Researcher: How does a nanobody grip a mostly helical surface where leucine, methionine and valine lie among charged side chains? It has to cover the greasy groups without burying a charge that has no partner. The target is the KH domain-containing protein from Toxocara canis, possibly just one domain of it.

Target: MSCTQVPDAIVGAVLGPKAKTLAEIQHLSGCKVEVHKRGAIAGQGNRLISLTGEADCIRNGRLMIEKVINDEQARRNQQAHHTRGSFL

Starting nanobody: QVQLQESGGGLVQPGGSLRLSCSASGSISSFLAMGWYRQALGKQRELVANIFSNGNTRYIDSVKGRFTISRDNAKNMVYLQMNSLKPEDTAVYFCNAYRRVSGPPFSFADYWGQGTQVTVSS

In silico complex, binder last:
Amino acid sequence: MSCTQVPDAIVGAVLGPKAKTLAEIQHLSGCKVEVHKRGAIAGQGNRLISLTGEADCIRNGRLMIEKVINDEQARRNQQAHHTRGSFL
Amino acid sequence: QVQLQESGGGLVQPGGSLRLSCSASGSISSFLAMGWYRQALGKQRELVANIFSNGNTRYIDSVKGRFTISRDNAKNMVYLQMNSLKPEDTAVYFCNAYRRVSGPPFSFADYWGQGTQVTVSS
Repeated sequence: MSCTQVPDAIVGAVLGPKAKTLAEIQHLSGCKVEVHKRGAIAGQGNRLISLTGEADCIRNGRLMIEKVINDEQARRNQQAHHTRGSFL
Repeated sequence: QVQLQESGGGLVQPGGSLRLSCSASGSISSFLAMGWYRQALGKQRELVANIFSNGNTRYIDSVKGRFTISRDNAKNMVYLQMNSLKPEDTAVYFCNAYRRVSGPPFSFADYWGQGTQVTVSS
């Protein structure tokens, strides 16, 4: 089993609409992926994600989750940049 | 737009071998994962094997030790070496590729070939 943390604000991207993205991650990686409730870890603002399976499956699942998170973070940074530029 | 084309299917005796090839019309280096699915008559399509962009491979239990997936980025090819074939491996085999789609809703785009028949019979 392996665990990672994701900011609560962006964890929805890992789930996707009707949890479709999560289902695709589990299908392609072959590992079980669980997004835990708020409060499963100390420190507000993050959600715990656990990956369960064979080591190669977990590694593939982490790759997919990291890609989703990085894409969502980049989108939000670009959105924030446009908003900041409006105050000139 | 990427097109995938399978080849290498055919009729083989139990215990025999086949090598399936999947040719892509464009660069495969941008795909997150590529792989093979199979569909036997009257059954649902199932994953057989996939290979991720980092080189990691995954196999279903029924083919582990018998099948090997590989890719050649320079030739835009993915291969499935199938050894020790059993009648249960009889199916249409499909090449598949996944790419991360940027933009709402964020998802994975998948591409499919037309399939190649593998028949294992004495």

Modeller: All the structures here are computed, as is the direction of every binding change, and none is confirmed by measurement. Numbering is sequential along each chain, with no antibody scheme. In the starting model, the binder's CDR1 and CDR2 cover target Leu63 and Met64, CDR2 and CDR3 meet at target Leu28, and CDR3 reaches target Glu24, Val68 and Arg75. Framework Tyr37 hydrogen-bonds to target His27.

Researcher: What happens with Arg58Trp+Arg100Leu+Ser107Ile in the binder?

Modeller: Predicted binding is reduced. At the start, CDR2 Arg58 hydrogen-bonds to the backbone of target Ser29, CDR3 Arg100 packs against target Val68 and forms a salt bridge with Asp71, and Ser107 grazes target Glu24. The variant has no reliable docked model. Trading polar groups for greasy ones may cost those bonds, but the three effects cannot be separated.

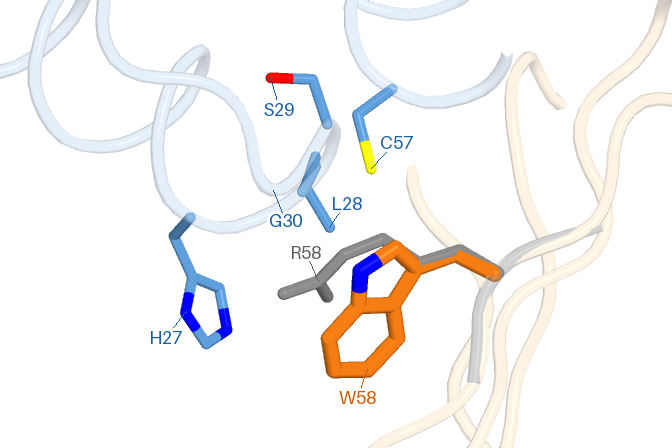
Arg58Trp laid onto the earlier pose near target Leu28, Ser29 and Gly30, with the old side chain gray, the new one orange and target residues blue. Dashes in these pictures mark polar contacts in a single prediction; the discussion ignores those that don't recur across predictions.

Researcher: And Phe106Tyr, in CDR3?

Modeller: Predicted binding is essentially unchanged. Either ring lies against target Arg75. The backbone hydrogen bond from position 106 to target Thr21 disappears, while binder Ser107 gains one to target Glu24, perhaps an even trade. The starting design remains the running best.

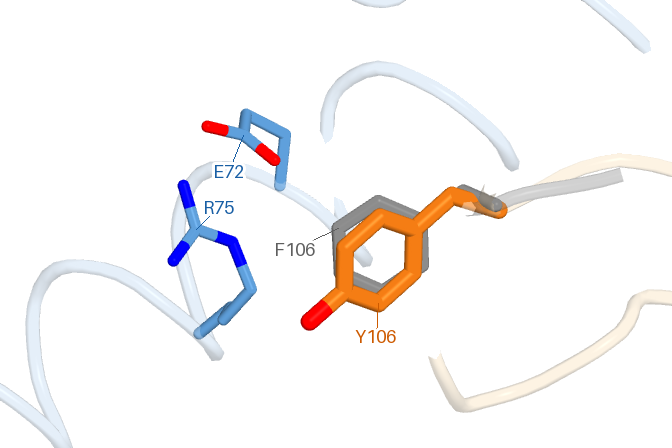
Phe106Tyr with target Glu72 and Arg75.

Researcher: What about Ser53Gly, in CDR2?

Modeller: It ranks worse. Ser53 only brushes target Leu63, so its contacts do little to explain why the variant cannot be placed with confidence. Glycine may loosen the loop that presents the neighboring Phe52.

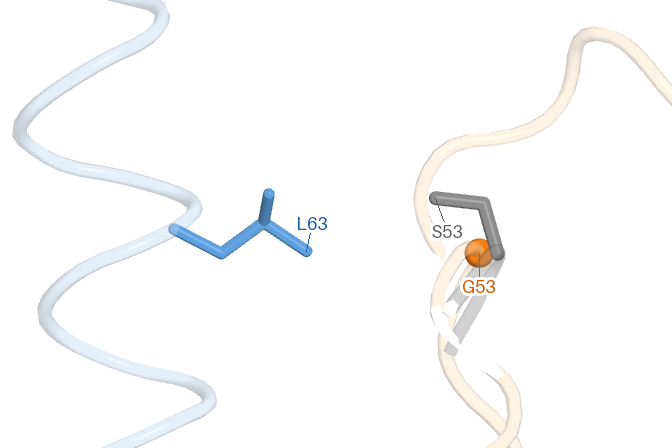
Ser53Gly laid onto the earlier pose beside target Leu63.

Researcher: How does Ser107Gly fare in CDR3?

Modeller: It ranks about level and is not kept. Serine skims target Glu24, and glycine skims Thr21 and Glu24. This side chain apparently contributes little.

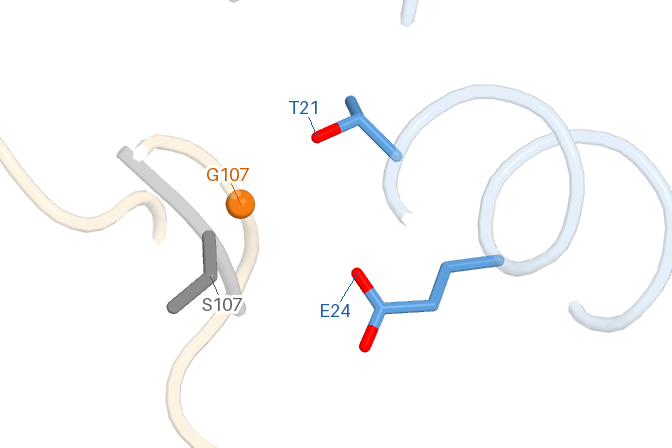
Ser107Gly with target Thr21 and Glu24.

Researcher: And Tyr98Leu, near the base of CDR3?

Modeller: That is expected to be a weaker binder. Tyr98 rests on target Leu28, and with leucine the complex becomes uncertain. Being hydrophobic seems insufficient here, since a short, branched chain lacks the ring's reach and flat face.

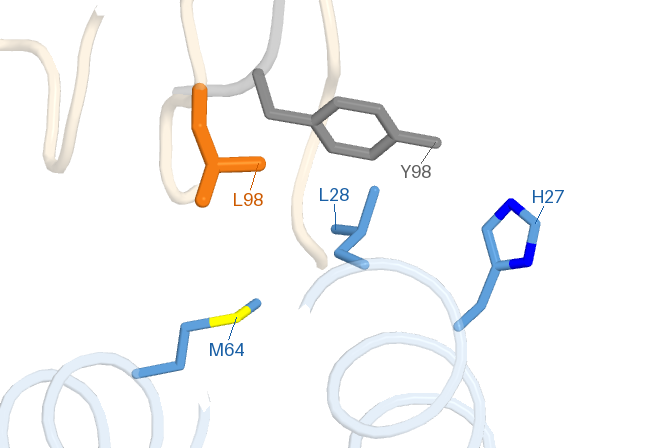
Tyr98Leu with target His27, Leu28 and Met64.

Researcher: What does Asn56Tyr do in CDR2?

Modeller: It reduces predicted binding. The binder's Asn56 hydrogen-bonds to target Arg59 and Asn60, and no dependable pose emerges with tyrosine. A compact amide can donate and accept hydrogen bonds close to the backbone, an arrangement the long phenol probably cannot reproduce.

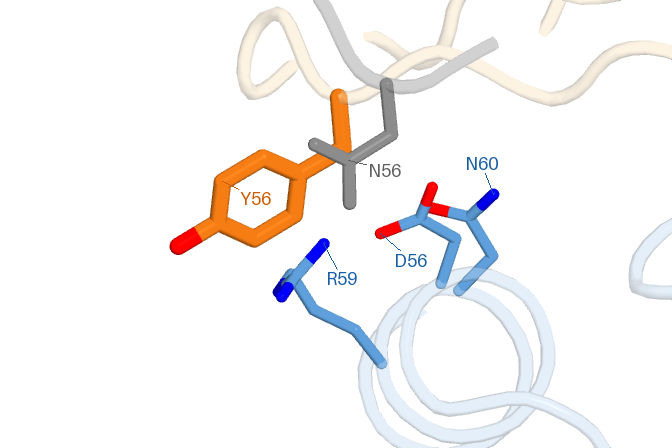
Asn56Tyr with target Asp56, Arg59 and Asn60.

Researcher: How about Phe108Gly, in CDR3?

Modeller: The variant ranks worse. Phe108 lies against target Glu24 and Met64, and without it the docking is unresolved. Removing the ring presumably uncovers nonpolar surface and leaves the loop floppier.

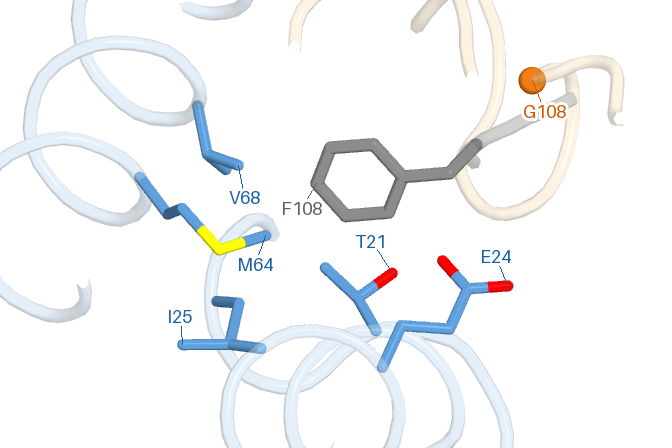
Phe108Gly with target Glu24, Ile25, Met64 and Val68.

Researcher: What comes of Phe52Trp+Asn54Val+Asn56Ser, all in CDR2?

Modeller: A weaker binder is expected. Phe52 nestles among target Leu28, Asn60, Leu63 and Met64, Asn54 lightly touches Asn60 and Leu63, and Asn56 supplies the hydrogen bonds just described. The variant's placement is uncertain. Tryptophan might crowd the site or serine might fall short of its partners, but neither is isolated.

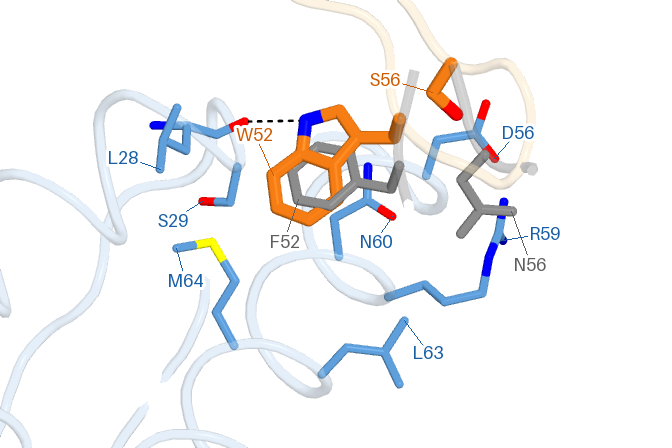
Phe52Trp and Asn56Ser with target Leu28, Arg59, Asn60, Leu63 and Met64.

Researcher: And Phe52Arg alone?

Modeller: Predicted binding is reduced, and no convincing complex forms in the model. Arginine would put a charge where the phenyl ring covers target Leu28, Leu63 and Met64, which offer nothing to make up for its lost water.

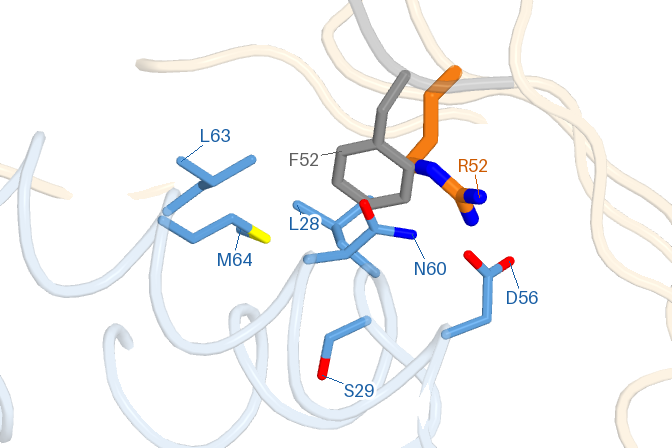
Phe52Arg with target Leu28, Asn60, Leu63 and Met64.

Researcher: What about Asn56Leu+Arg58Ser+Arg100Gln?

Modeller: This ranks worse too, with no trustworthy pose. Leucine cannot make Asn56's hydrogen bonds, serine lacks Arg58's reach toward the target backbone, and neutral glutamine cannot keep Arg100's salt bridge. Any of these could be responsible.

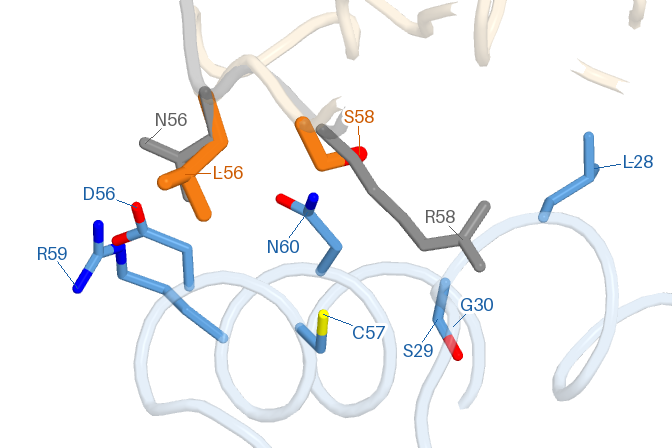
Arg58Ser and Asn56Leu laid onto the earlier pose near target Ser29, Gly30, Arg59 and Asn60.

Researcher: How does Tyr98Gln compare?

Modeller: It is expected to bind more weakly, and its docking is unclear. A flexible polar amide is probably a poor cover for target Leu28. Like leucine, it gives up the aromatic ring.

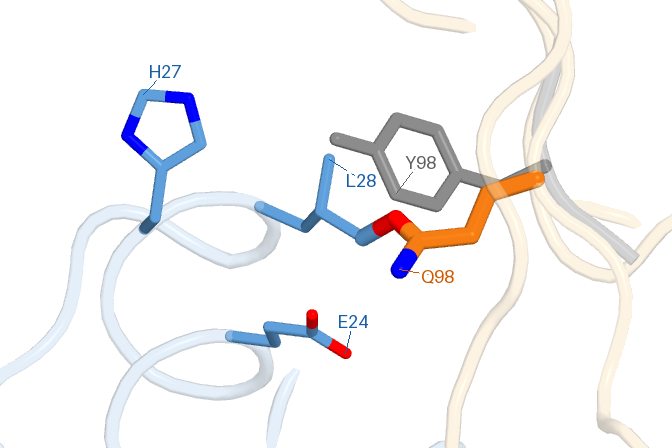
Tyr98Gln with target Glu24, His27 and Leu28.

Researcher: And Phe52Leu?

Modeller: Predicted binding falls, leaving the starting design as the running best. There is no settled pose to inspect, but leucine keeps the hydrophobic character, so I infer that the phenyl ring's size and shape matter for spanning target Leu28, Asn60, Leu63 and Met64.

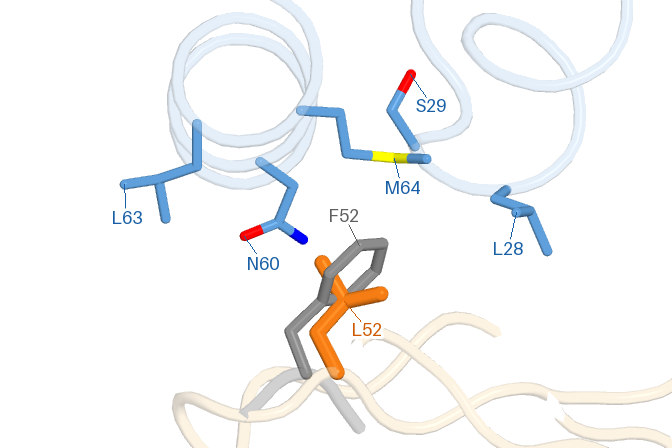
Phe52Leu with target Leu28, Asn60, Leu63 and Met64.

Researcher: What happens with Tyr98Trp?

Modeller: Predicted binding is improved, and this becomes the running best. Tryptophan keeps tyrosine's contact with target Leu28 and extends to Glu24, while binder Phe108 now also packs against target Val68. Together with the leucine and glutamine results, this suggests that position 98 rewards a broad aromatic surface.

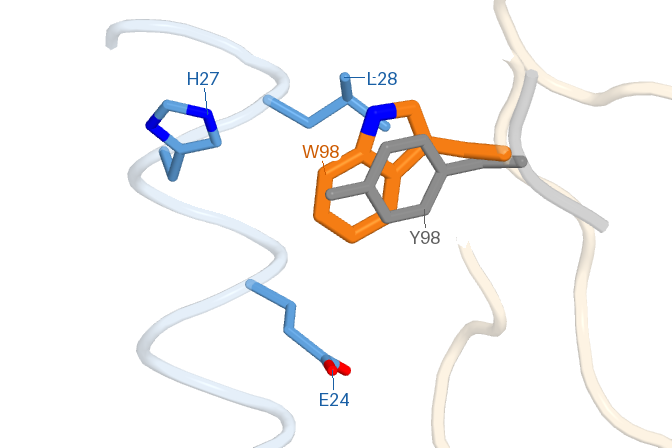
Tyr98Trp with target Glu24, His27 and Leu28.

Researcher: With Trp98 in place, what does Gly103Glu do in CDR3?

Modeller: It ranks better and joins Trp98 in the running best. Neither glycine nor glutamate holds a lasting contact with the target, so contacts do not explain the gain. An effect on loop shape or overall charge is only a guess.

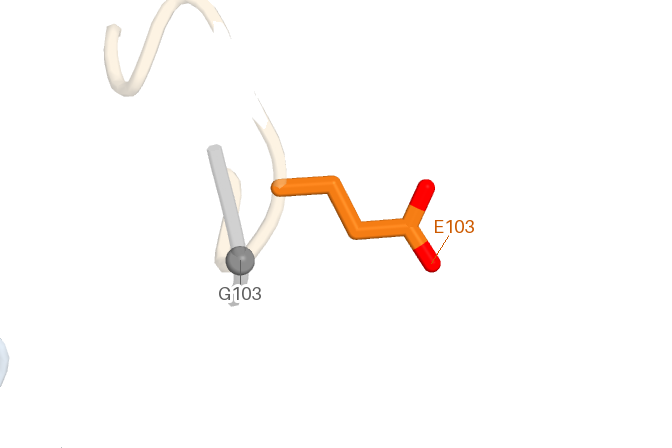
Gly103Glu, with no target residue close enough to be drawn.

Researcher: And Leu32Tyr+Arg58Tyr+Ser107Asp on that background?

Modeller: Predicted binding is greatly reduced. In the running best, CDR1 Leu32 sits on target Leu63 and Met64, Arg58 hydrogen-bonds to the backbone of target Leu28, and Ser107 skirts target Lys20, Thr21 and Glu24. The variant finds no credible pose. Crowding at 32, a lost bond at 58 and repulsion between Asp107 and target Glu24 are all plausible causes.

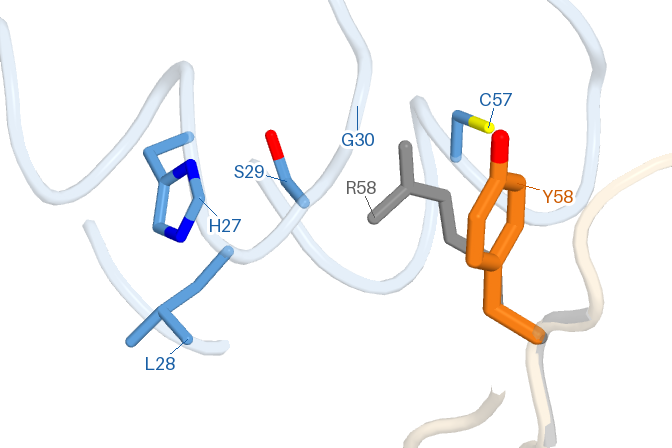
Arg58Tyr laid onto the earlier pose near target Leu28, Ser29 and Gly30.

Researcher: What about Phe52Val+Asn54Leu+Ser107Asp?

Modeller: It ranks far worse, and its binding mode is undetermined. Valine is much smaller than the Phe52 ring, leucine replaces an Asn54 that now leans on target Leu63, and aspartate again would lie near target Glu24. The single mutations at 52 make valine a suspect, though the other two may contribute.

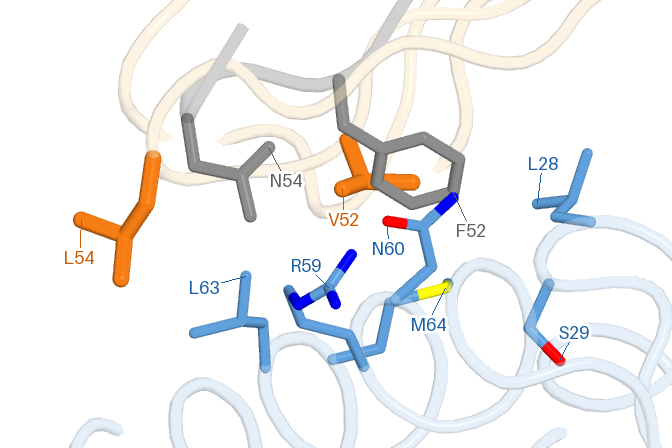
Phe52Val and Asn54Leu with target Leu28, Asn60, Leu63 and Met64.

Researcher: How does Leu32Val+Val101Gly+Ala109Gly fare?

Modeller: It is expected to be a much stronger binder and becomes the running best. Where Leu32 touches target Leu63 and Met64, Val32 touches Met64 and Lys67. In CDR3, Val101 has no steady contact and Gly101 just brushes target Thr21 and Glu24, while position 109 makes no steady contact either way.

Elsewhere, framework Leu47 gains packing on target Leu28, Arg58 gains a hydrogen bond to the backbone of target Ser29, and Trp98 gains one to target Glu24. Tyr37 loses its bond to target His27, and Phe52 and Asn56 lose packing on target Leu63 and Asn60, respectively. Smaller side chains may let the nanobody settle differently, but no single mutation can take the credit.

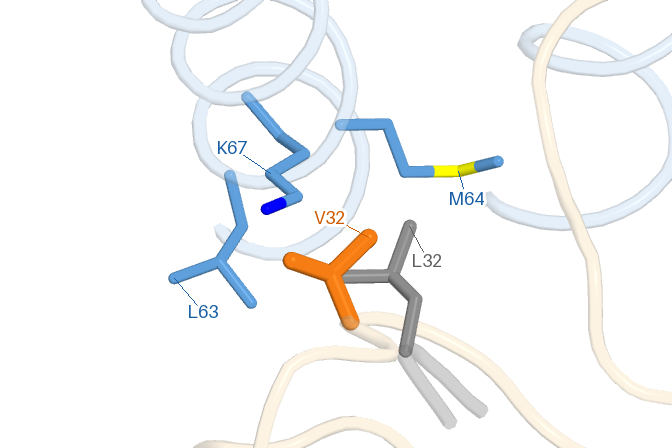
Leu32Val with target Leu63, Met64 and Lys67.

Researcher: Which design is best overall?

Modeller: That one, carrying Leu32Val+Tyr98Trp+Val101Gly+Gly103Glu+Ala109Gly. It ranks far better than the start, although its predicted interface is only moderately confident.

Final nanobody: QVQLQESGGGLVQPGGSLRLSCSASGSISSFVAMGWYRQALGKQRELVANIFSNGNTRYIDSVKGRFTISRDNAKNMVYLQMNSLKPEDTAVYFCNAWRRGSEPPFSFGDYWGQGTQVTVSS

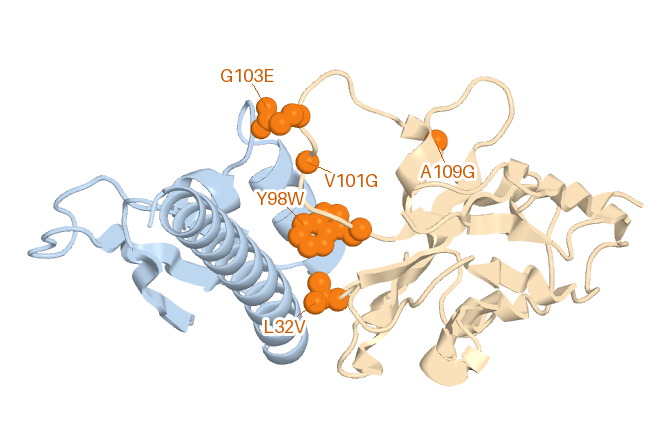
The whole final complex, with the target pale blue, the binder pale orange and the side chains that differ from the start as orange spheres.

Researcher: So what does this target want from a binder?

Modeller: The predictions favor aromatic cover for its nonpolar patch. In the final model, binder Trp98 spans target Ile25, Leu28, Met64 and Val68 and hydrogen-bonds to Glu24, while Phe52 rests on target Asn60 and Met64. Val32 and Leu47 add aliphatic packing, and the earlier glycine variant argues for keeping Phe108.

Around that core, they favor well-placed polar groups. Binder Asn56 bonds to target Asn60, Asn50 to the target backbone at Leu28, and Arg58 to the backbone at Leu28 and Ser29. Arg100 now pairs with target Glu72, though it lies near the like-charged Arg75. The evidence for both binder arginines comes only from contacts and combined mutations. Glu103 is favored for unclear reasons, and Val32, Gly101 and Gly109 only as a set.

The predictions argue against smaller or charged replacements for Phe52, nonaromatic residues at 98, tyrosine at 56, and glycine at 53 or 108. They leave room for tyrosine at 106 or glycine at 107, with no expected gain.